Target, a DUF6998 domain-containing protein from a Chloroflexia bacterium: MDELRARKLIRSANNPVADYAEGLVAAKLDLTLAPGATPGYDAIGRDGTKYQIKARRLRPERPSRQLSAIRNLEKGSFDQLIVVLFDQTFNIEEMWQLPFDVVRDYATYRSHVNAHILNARGAVLADPRSRRLV

Starting design, a 75-residue minibinder: MDLEQYSPRAREVMRQFVAQIPDREQAYDAVEPFEDFLEARLTAAELADFYERKARFPGHDLTSIIFHVYDEANQ

Folding the sequences together gives this model.
Amino acid sequence: MDELRARKLIRSANNPVADYAEGLVAAKLDLTLAPGATPGYDAIGRDGTKYQIKARRLRPERPSRQLSAIRNLEKGSFDQLIVVLFDQTFNIEEMWQLPFDVVRDYATYRSHVNAHILNARGAVLADPRSRRLV
Amino acid sequence: MDLEQYSPRAREVMRQFVAQIPDREQAYDAVEPFEDFLEARLTAAELADFYERKARFPGHDLTSIIFHVYDEANQ
């Protein structure tokens, strides 16, 4: 399963975890998913709020809570980041809503990557502007 | 980044992963597939060693590792 997912992503540009998370978040928050080529956000709410959605499957063997890289963070293309953390059976362990300002404050720029990196743990989740949805 | 900090087995598997990336752009979303790939090919002890060494270096986020391995392989 994990090997096939890795190969499928590399060869087909599909990420089943990300696709599943987008569907769940859109249903929960009543969002419209953006077309796949839309830069900077994944979904939009009825009020026009733009959402980026990032997901991780948590496993005891893999202690990392690192999210996929955030490119062009400085453009401010999304208003809210939704982080979905799944357990090994794809039940939602945690779901967080992080305002853009929180993401900007806690994400670390990496020059070699030319992108920002954010770990979904610790101070960013404890920030009073962060909201746990699940 | 000094990739020599990782075991030879981990480095080999990392090279195998990046060899399958069609272009550098694909590395931006490759964190979970990368971890899946390592988990599928490393023993539990080898995987634990990888994370243990990674934890020693604050600049060794998974995305940076992937990009450095990719760039080294494509020099």
């Amino acid at each position: 399963m994990d090997e096939l997912r890795a190969r499928k992503l590399i060869r087909s540009a599909n990420n089943p975890v990300a696709d599943y998370a987008e569907g769940l978040v859109a249903a929960k928050l009543d969002l419209t998913l953006a077309p796949g080529a839309t830069p900077g956000y994944d979904a939009i709410g009825r009020d026009g709020t733009k959402y980026q959605i990032k997901a991780r499957r948590l496993r005891p063997e893999r202690p990392s809570r690192q999210l996929s890289a955030i490119r062009n963070l400085e453009k401010g293309s999304f208003d809210q980041l939704i982080v979905v953390l799944f357990d090994q059976t794809f039940n939602i362990e945690e779901m967080w809503q992080l305002p853009f300002d929180v993401v900007r404050d806690y994400a670390t720029y990496r020059s070699h990557v030319n992108a920002h990196i954010l770990n979904a743990r610790g101070a960013v989740l404890a920030d009073p502007r962060s909201r746990r949805l699940v | 980044m000094d990739l020599e900090q990782y075991s030879p087995r981990a480095r080999e598997v990392m090279r195998q992963f990046v060899a399958q990336i069609p272009d550098r752009e694909q590395a931006y979303d490759a964190v979970e597939p990368f971890e899946d790939f390592l988990e599928a090919r490393l023993t539990a002890a080898e995987l634990a060693d990888f994370y243990e060494r990674k934890a020693r270096f604050p600049g060794h986020d998974l995305t940076s590792i992937i990009f450095h391995v990719y760039d080294e392989a494509n020099q």

The site was rich in arginine. It included the target's strand residues Arg56, Arg57 and Arg110 and loops bearing Arg59, Glu61, Arg62, Gln66, Arg71, His112 and Val113. The binder's second helix presented Glu25, Glu35, Asp36 and Glu39 to target arginines, its third helix touched the loop around target Arg62, and its fourth lay against target Gln66, His112 and Val113. All structures and binding effects described here were computed, and however plausible, they remain predictions. Every mutation was made in the binder, on the best design to that point, called the parent sequence.

The L47F variant's predicted binding to the target outperformed that of the parent sequence. In the binder's third helix, Leu47 had only grazed target Glu61, whereas phenylalanine rested against both Glu61 and Arg62. Long charged side chains have nonpolar stems, and the broader ring probably covered them better. The mutation was kept.

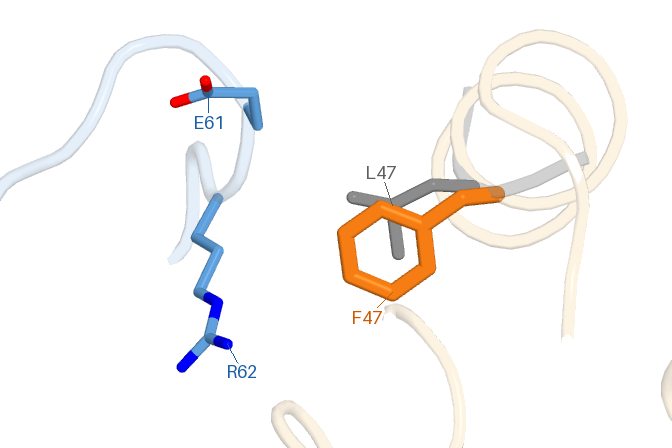
L47F beside target Glu61 and Arg62, with the old side chain in gray, the new one in orange and target residues in blue. The close-ups each come from a single predicted structure, whose polar contacts are dashed; the text follows the consensus of the predictions, so the two can differ.

Adding E39K was expected to make binding much weaker. Glu39, in the binder's second helix, had formed salt bridges with target Arg59 and Arg62 while sitting near the like charge of Glu61. Lysine paired with Glu61 but gave up the arginines. Placing a positive charge beside them probably cost more than the new pairing returned, and the mutation was dropped.

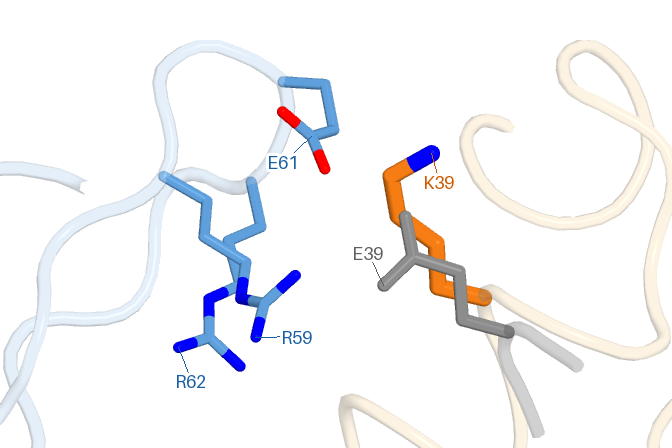
E39K with target Arg59, Glu61 and Arg62.

The bottom line on E35M was far poorer predicted binding. One turn earlier in the same helix, Glu35 had made a salt bridge with target Arg56 and leaned on Arg62; methionine only lay against Arg56. Binder Glu32 and Asp36 picked up salt bridges with target Arg56 and Arg59, respectively, but these apparently could not replace an acid at position 35. Glutamate stayed.

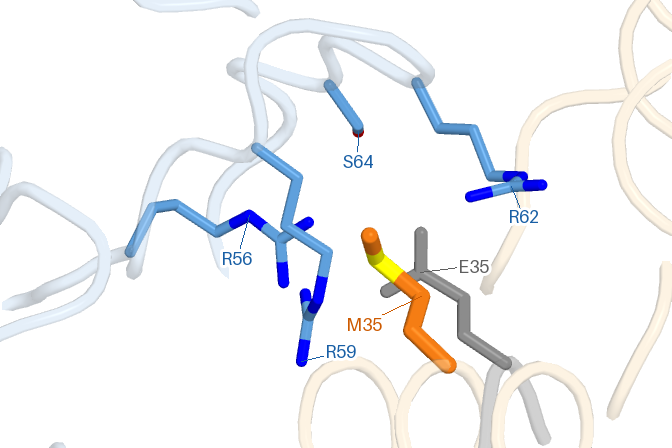
E35M with target Arg56, Arg59, Arg62 and Ser64.

Per the model, E39Q, Y51W and H68F together probably enhanced recognition of the target. Binder Gln39 traded the glutamate's salt bridges for hydrogen bonds to target Glu61 and Arg62, a neutral amide being compatible with either charge. In the third helix, Trp51 retained the tyrosine's contacts with target Arg62 and Pro63 and extended to Ser64. In the fourth, Phe68 sat against target His112, as histidine had. Binder Glu35 and Asp36 also gained salt bridges to target Arg62 and Arg59, respectively. No mutation could be credited alone, and all three were carried forward.

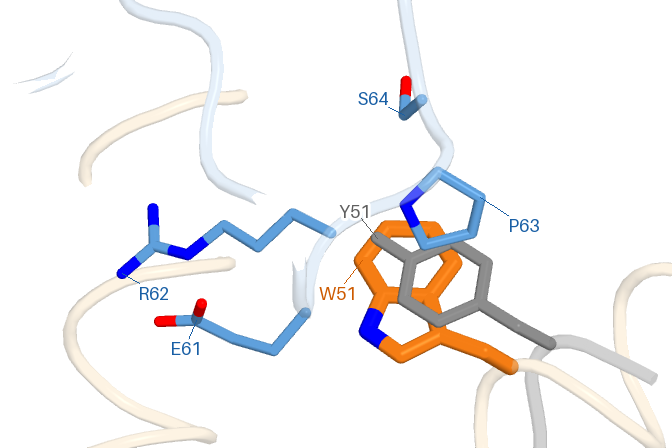
Y51W with target Glu61, Arg62, Pro63 and Ser64.

In the predictions, the V31L variant bound better than the parent sequence. Val31, in the binder's second helix, had scarcely reached target Arg56, Gln66 and Leu67. The longer leucine settled against Arg56 and Gln66, and binder Glu32 gained a salt bridge to that arginine. Leucine probably filled space that valine had left open, and it also suits a helix better. It joined the parent sequence.

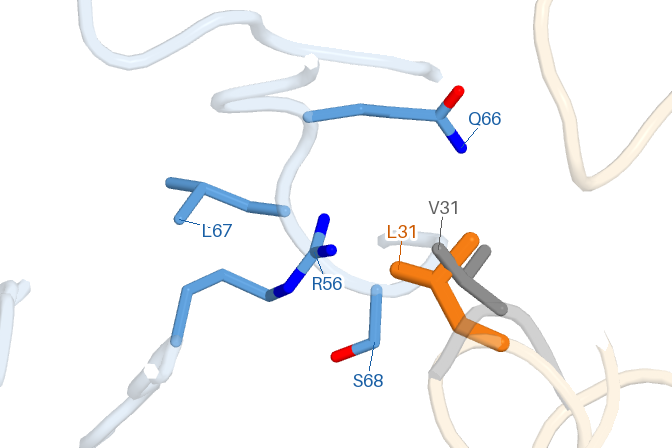
V31L with target Arg56, Gln66, Leu67 and Ser68.

Introducing R24H, E25Y and E35A was predicted to weaken binding greatly. In the parent sequence, Arg24 had hydrogen-bonded to the backbone of target His112, Glu25 had paired with target Arg71, and Glu35 had bridged target Arg56 and Arg62. The variant could not be placed reliably on the target, so its contacts were unknown. Removing polar anchors from both ends of this stretch of the second helix was a plausible cause, though their shares could not be separated. The set was discarded.

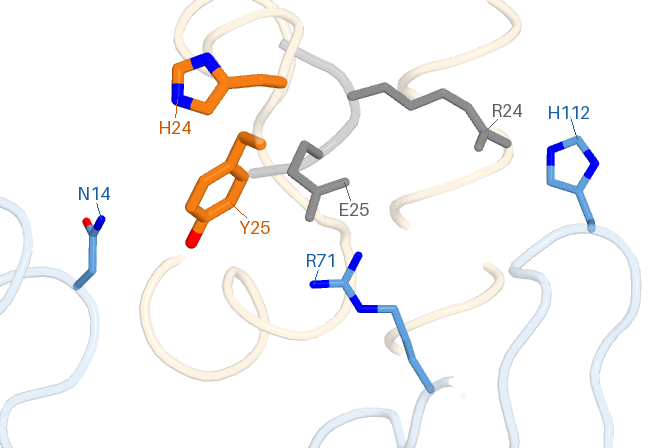
E25Y and R24H, laid onto the earlier design's pose, with target Asn14, Arg71 and His112.

For E32N, F67L and D71S, the computed result was far poorer binding. Binder Asn32 still hydrogen-bonded to the backbone of target Arg57, but a hydrogen bond replaced the glutamate's salt bridge to Arg56. In the fourth helix, Leu67 remained against target Val113, while Ser71 lost the aspartate's hydrogen bond and packing with target His112. The binder also shifted, breaking the links from its Arg24 to target His112 and its Asp36 to target Arg62. The damage may have been spread across the interface, and none of these mutations was kept.

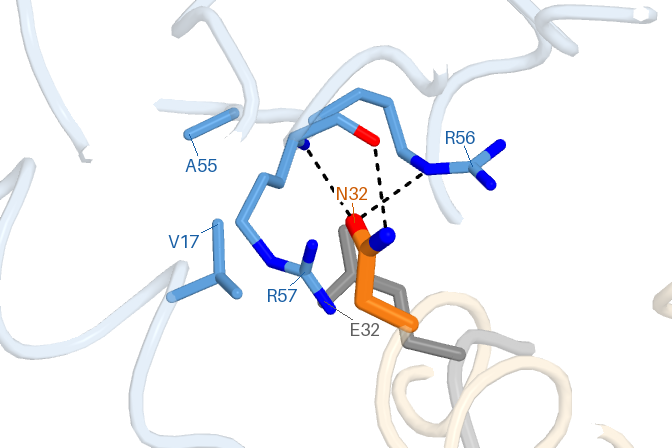
E32N with target Val17, Ala55, Arg56 and Arg57.

According to the model, D29P, L31F and L62M probably impaired recognition. Binder Asp29 had made no lasting target contact, and proline merely brushed target Asn14 while risking a distortion of the second helix. Binder Phe31 held on to target Arg56 but lost Gln66, and the salt bridge from binder Glu32 disappeared. Met62, in the fourth helix, preserved the leucine's backbone hydrogen bond to target Gln66. Either the proline or the ring's fit could have been responsible, and the parent sequence stood.

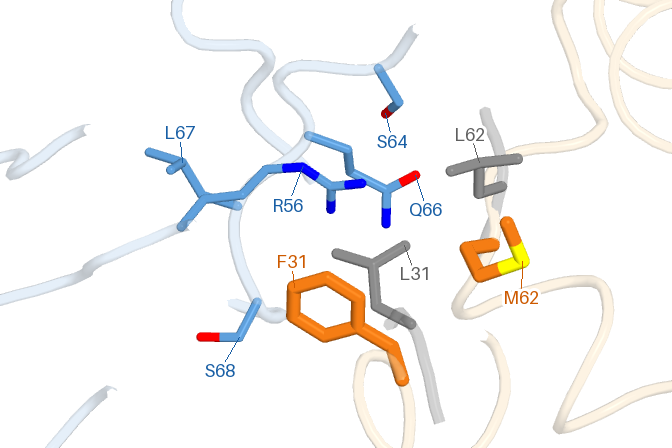
L31F and L62M with target Arg56, Ser64, Gln66, Leu67 and Ser68.

The F68Y variant's modelled binding roughly paralleled that of the parent sequence. Tyrosine lay against target His112 just as phenylalanine had, and its hydroxyl found no partner on the target. The ring that they share seemed to be the useful part. Phenylalanine was retained.

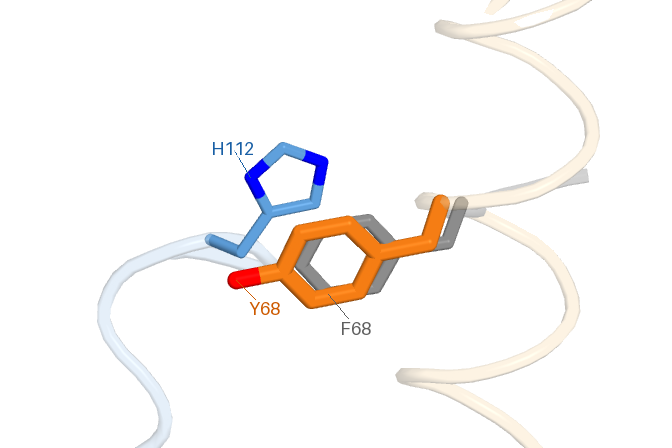
F68Y with target His112.

Putting F68R into the binder was expected to make binding weaker. Arginine made only glancing contact with target His112. Farther away, binder Glu35, Asp36 and Gln39 each lost a contact with target Arg62, while Glu35 and Gln39 picked up target Arg59. Taken with the tyrosine result, this suggested that a ring suited His112 better than a flexible, positively charged chain. The mutation was not adopted.

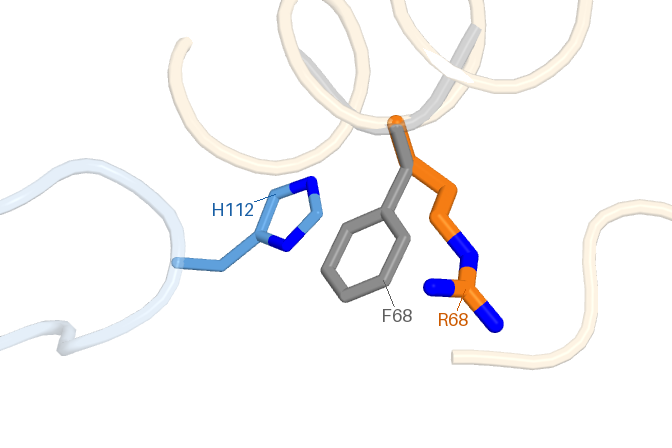
F68R with target His112, the old binder laid onto the new pose.

The computed verdict on E32W, D36E and L62Q was much poorer binding. Binder Trp32 rested on target Asn15 and Val17, abandoning the glutamate's bonds to Arg56 and Arg57. Binder Glu36 paired with target Arg59 but, unlike aspartate, missed Arg62. Binder Gln62 added hydrogen bonds to target Arg56 and Ser64. Meanwhile, binder Leu31 came off target Arg56, and Glu35 and Gln39 lost contacts with target Arg62. A looser hold on these arginines may have outweighed the gains, and the set was dropped.

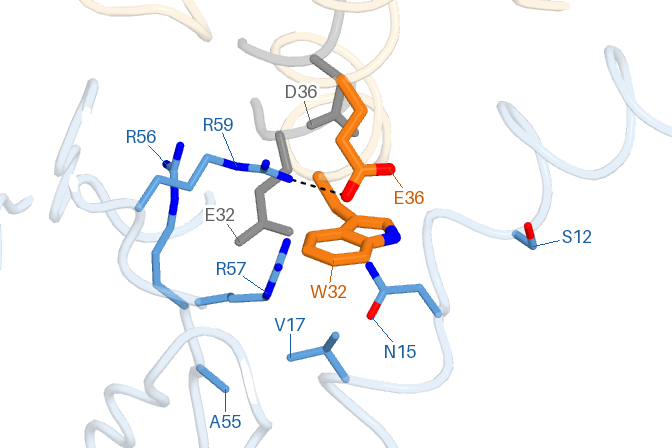
E32W and D36E with target Ser12, Asn15, Val17, Ala55, Arg56, Arg57 and Arg59.

Per the model, L31Y, G59E and L62E probably impaired recognition severely. Binder Tyr31 left target Gln66, packed against Arg56, Leu67 and Ser68, and hydrogen-bonded to the Ser68 backbone. Glu59, in a binder loop, stayed as marginal to target Arg110 as glycine had been. Binder Glu62 gained a salt bridge to target Arg56 and a hydrogen bond to Ser64. However, binder Asp36 and Gln39 lost their bonds to target Arg62, and Phe47 slipped off target Glu61. The new bonds may have come at the expense of the fit along that loop. All three mutations were rejected.

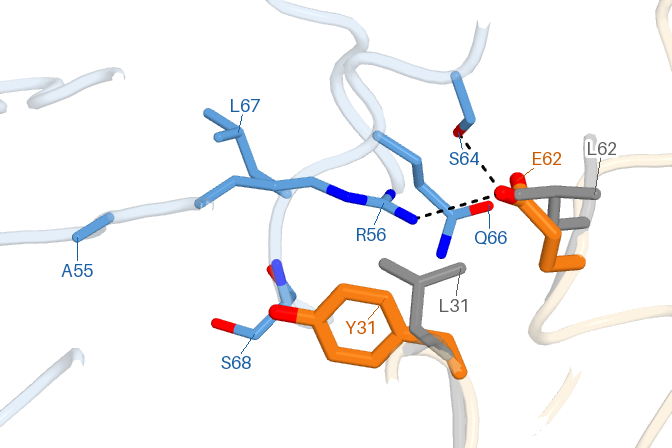
L31Y and L62E with target Ala55, Arg56, Ser64, Gln66, Leu67 and Ser68.

The L31P variant was predicted to underperform the parent sequence by a wide margin. Proline touched target Ser68 in place of the leucine's partners, Arg56 and Gln66. New contacts appeared nearby, but binder Gln39 lost its bond to target Arg62 and Phe47 left target Glu61. Proline lacks the amide hydrogen needed within a helix, so it probably disturbed the second helix as well as removing packing. Leucine stayed.

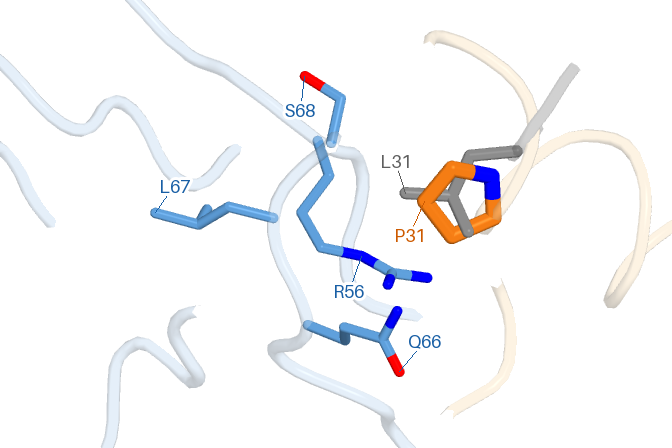
L31P with target Arg56, Gln66, Leu67 and Ser68.

Adding T63I was expected to weaken binding. Thr63, in the binder's fourth helix, had hydrogen-bonded to target Gln66 while nestling against Val113 and Ile117. Isoleucine kept the nonpolar contacts but bonded to Gln66 only through backbone, and binder Leu31 lost touch with target Arg56. The position seemed to favor threonine's small size and hydroxyl, and the mutation was dropped.

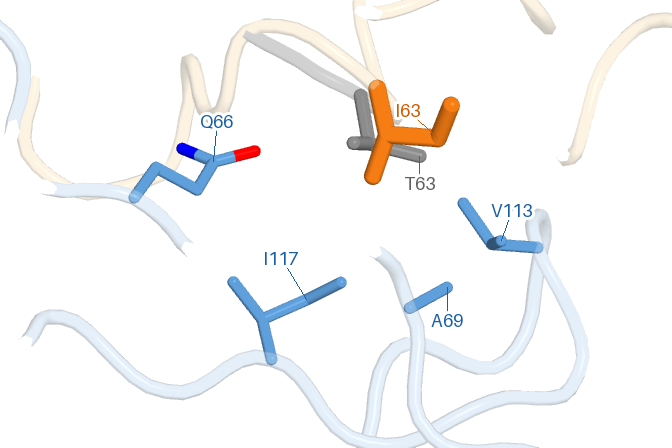
T63I with target Gln66, Ala69, Val113 and Ile117.

The bottom line on E35V was poorer predicted binding. Valine still touched target Arg62 but could not reproduce the glutamate's salt bridges to Arg56 and Arg62. As with methionine, nonpolar contact appeared to be an inadequate substitute for negative charge between these arginines. Glutamate was retained.

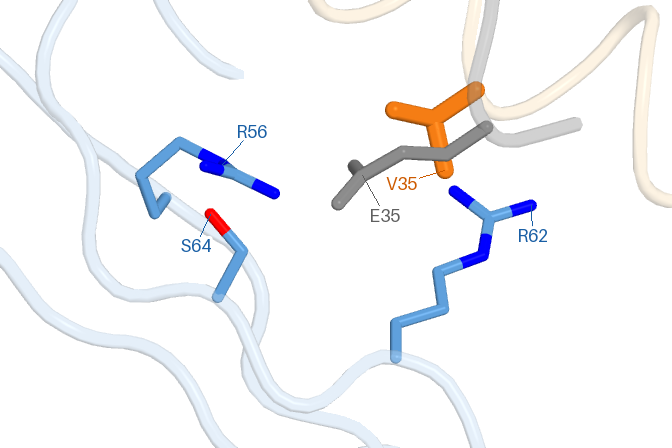
E35V with target Arg56, Arg62 and Ser64.

In the model, E32V probably left recognition about intact. Valine gave up the salt bridge to target Arg56 and the hydrogen bond to the Arg57 backbone, and only skimmed target Ala13, Asn14 and Arg62. Binder Pro33 gained contact with target Ile10, while Leu31 lost target Arg56. The contacts did not explain why this cost so little, but the result cautioned against blaming the earlier combined losses on removal of Glu32 alone. The parent sequence was unchanged.

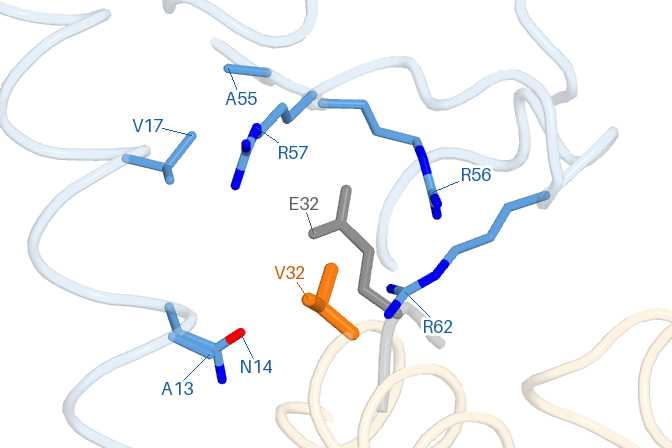
E32V with target Ala13, Asn14, Val17, Ala55, Arg56, Arg57 and Arg62.

The F67S variant's computed binding fell short of that of the parent sequence. Binder Phe67 had covered target Val113, which the small, polar serine hardly reached. Binder Arg24 and Tyr28 also lost their hydrogen bonds to the backbone of target His112 and Val113, and Tyr28 came away from target Arg71. The ring probably supported this whole patch, and it was kept.

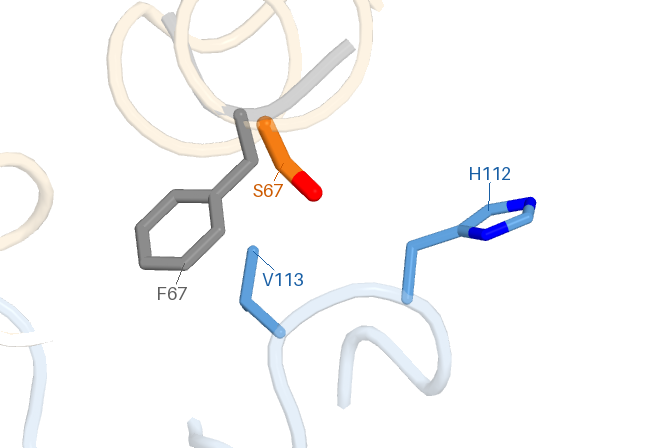
F67S with target His112 and Val113.

The best design carried V31L, E39Q, L47F, Y51W and H68F. It was predicted to bind far better than the starting design, with a confidently modelled interface.

Final sequence: MDLEQYSPRAREVMRQFVAQIPDREQAYDALEPFEDFLQARLTAAEFADFWERKARFPGHDLTSIIFFVYDEANQ

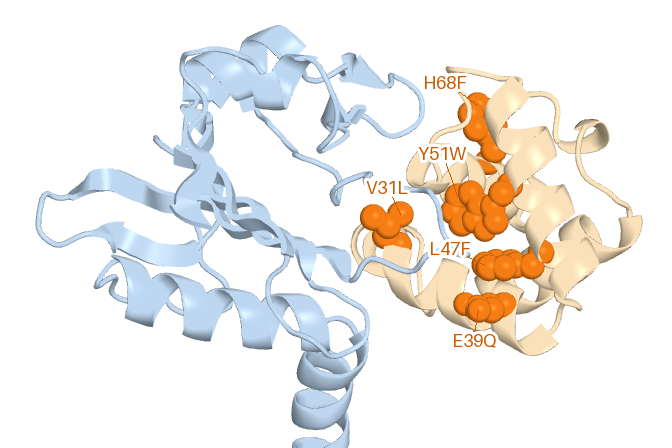
The final complex, with the target in pale blue, the binder in pale orange and side chains that differ from the start as orange spheres.

Overall, the predictions favored a binder that met the target's arginines with well-placed acids and close packing. The clearest preferences were glutamate at binder position 35, between target Arg56 and Arg62; leucine at 31, against Arg56 and Gln66; and phenylalanine at 47, over Glu61 and Arg62. In the binder's fourth helix, they favored threonine at 63 for target Gln66, a bulky nonpolar residue at 67 for Val113, and phenylalanine or tyrosine at 68 for His112. Binder Gln39 and Trp51 were supported only as part of a combination. Binder Arg24, Glu25, Tyr28, Asp36, Asp61 and Asp71 also carried the interface but were never changed alone, whereas Glu32 tolerated valine.

The predictions disfavored positive charge at binder positions 39 and 68, nonpolar residues at 35, proline at 31, isoleucine at 63 and serine at 67. Variants with rings at 31 or polar side chains at 62 also fared badly, though only in combinations. New contacts repeatedly failed to pay off when the binder's hold on target Arg62 loosened.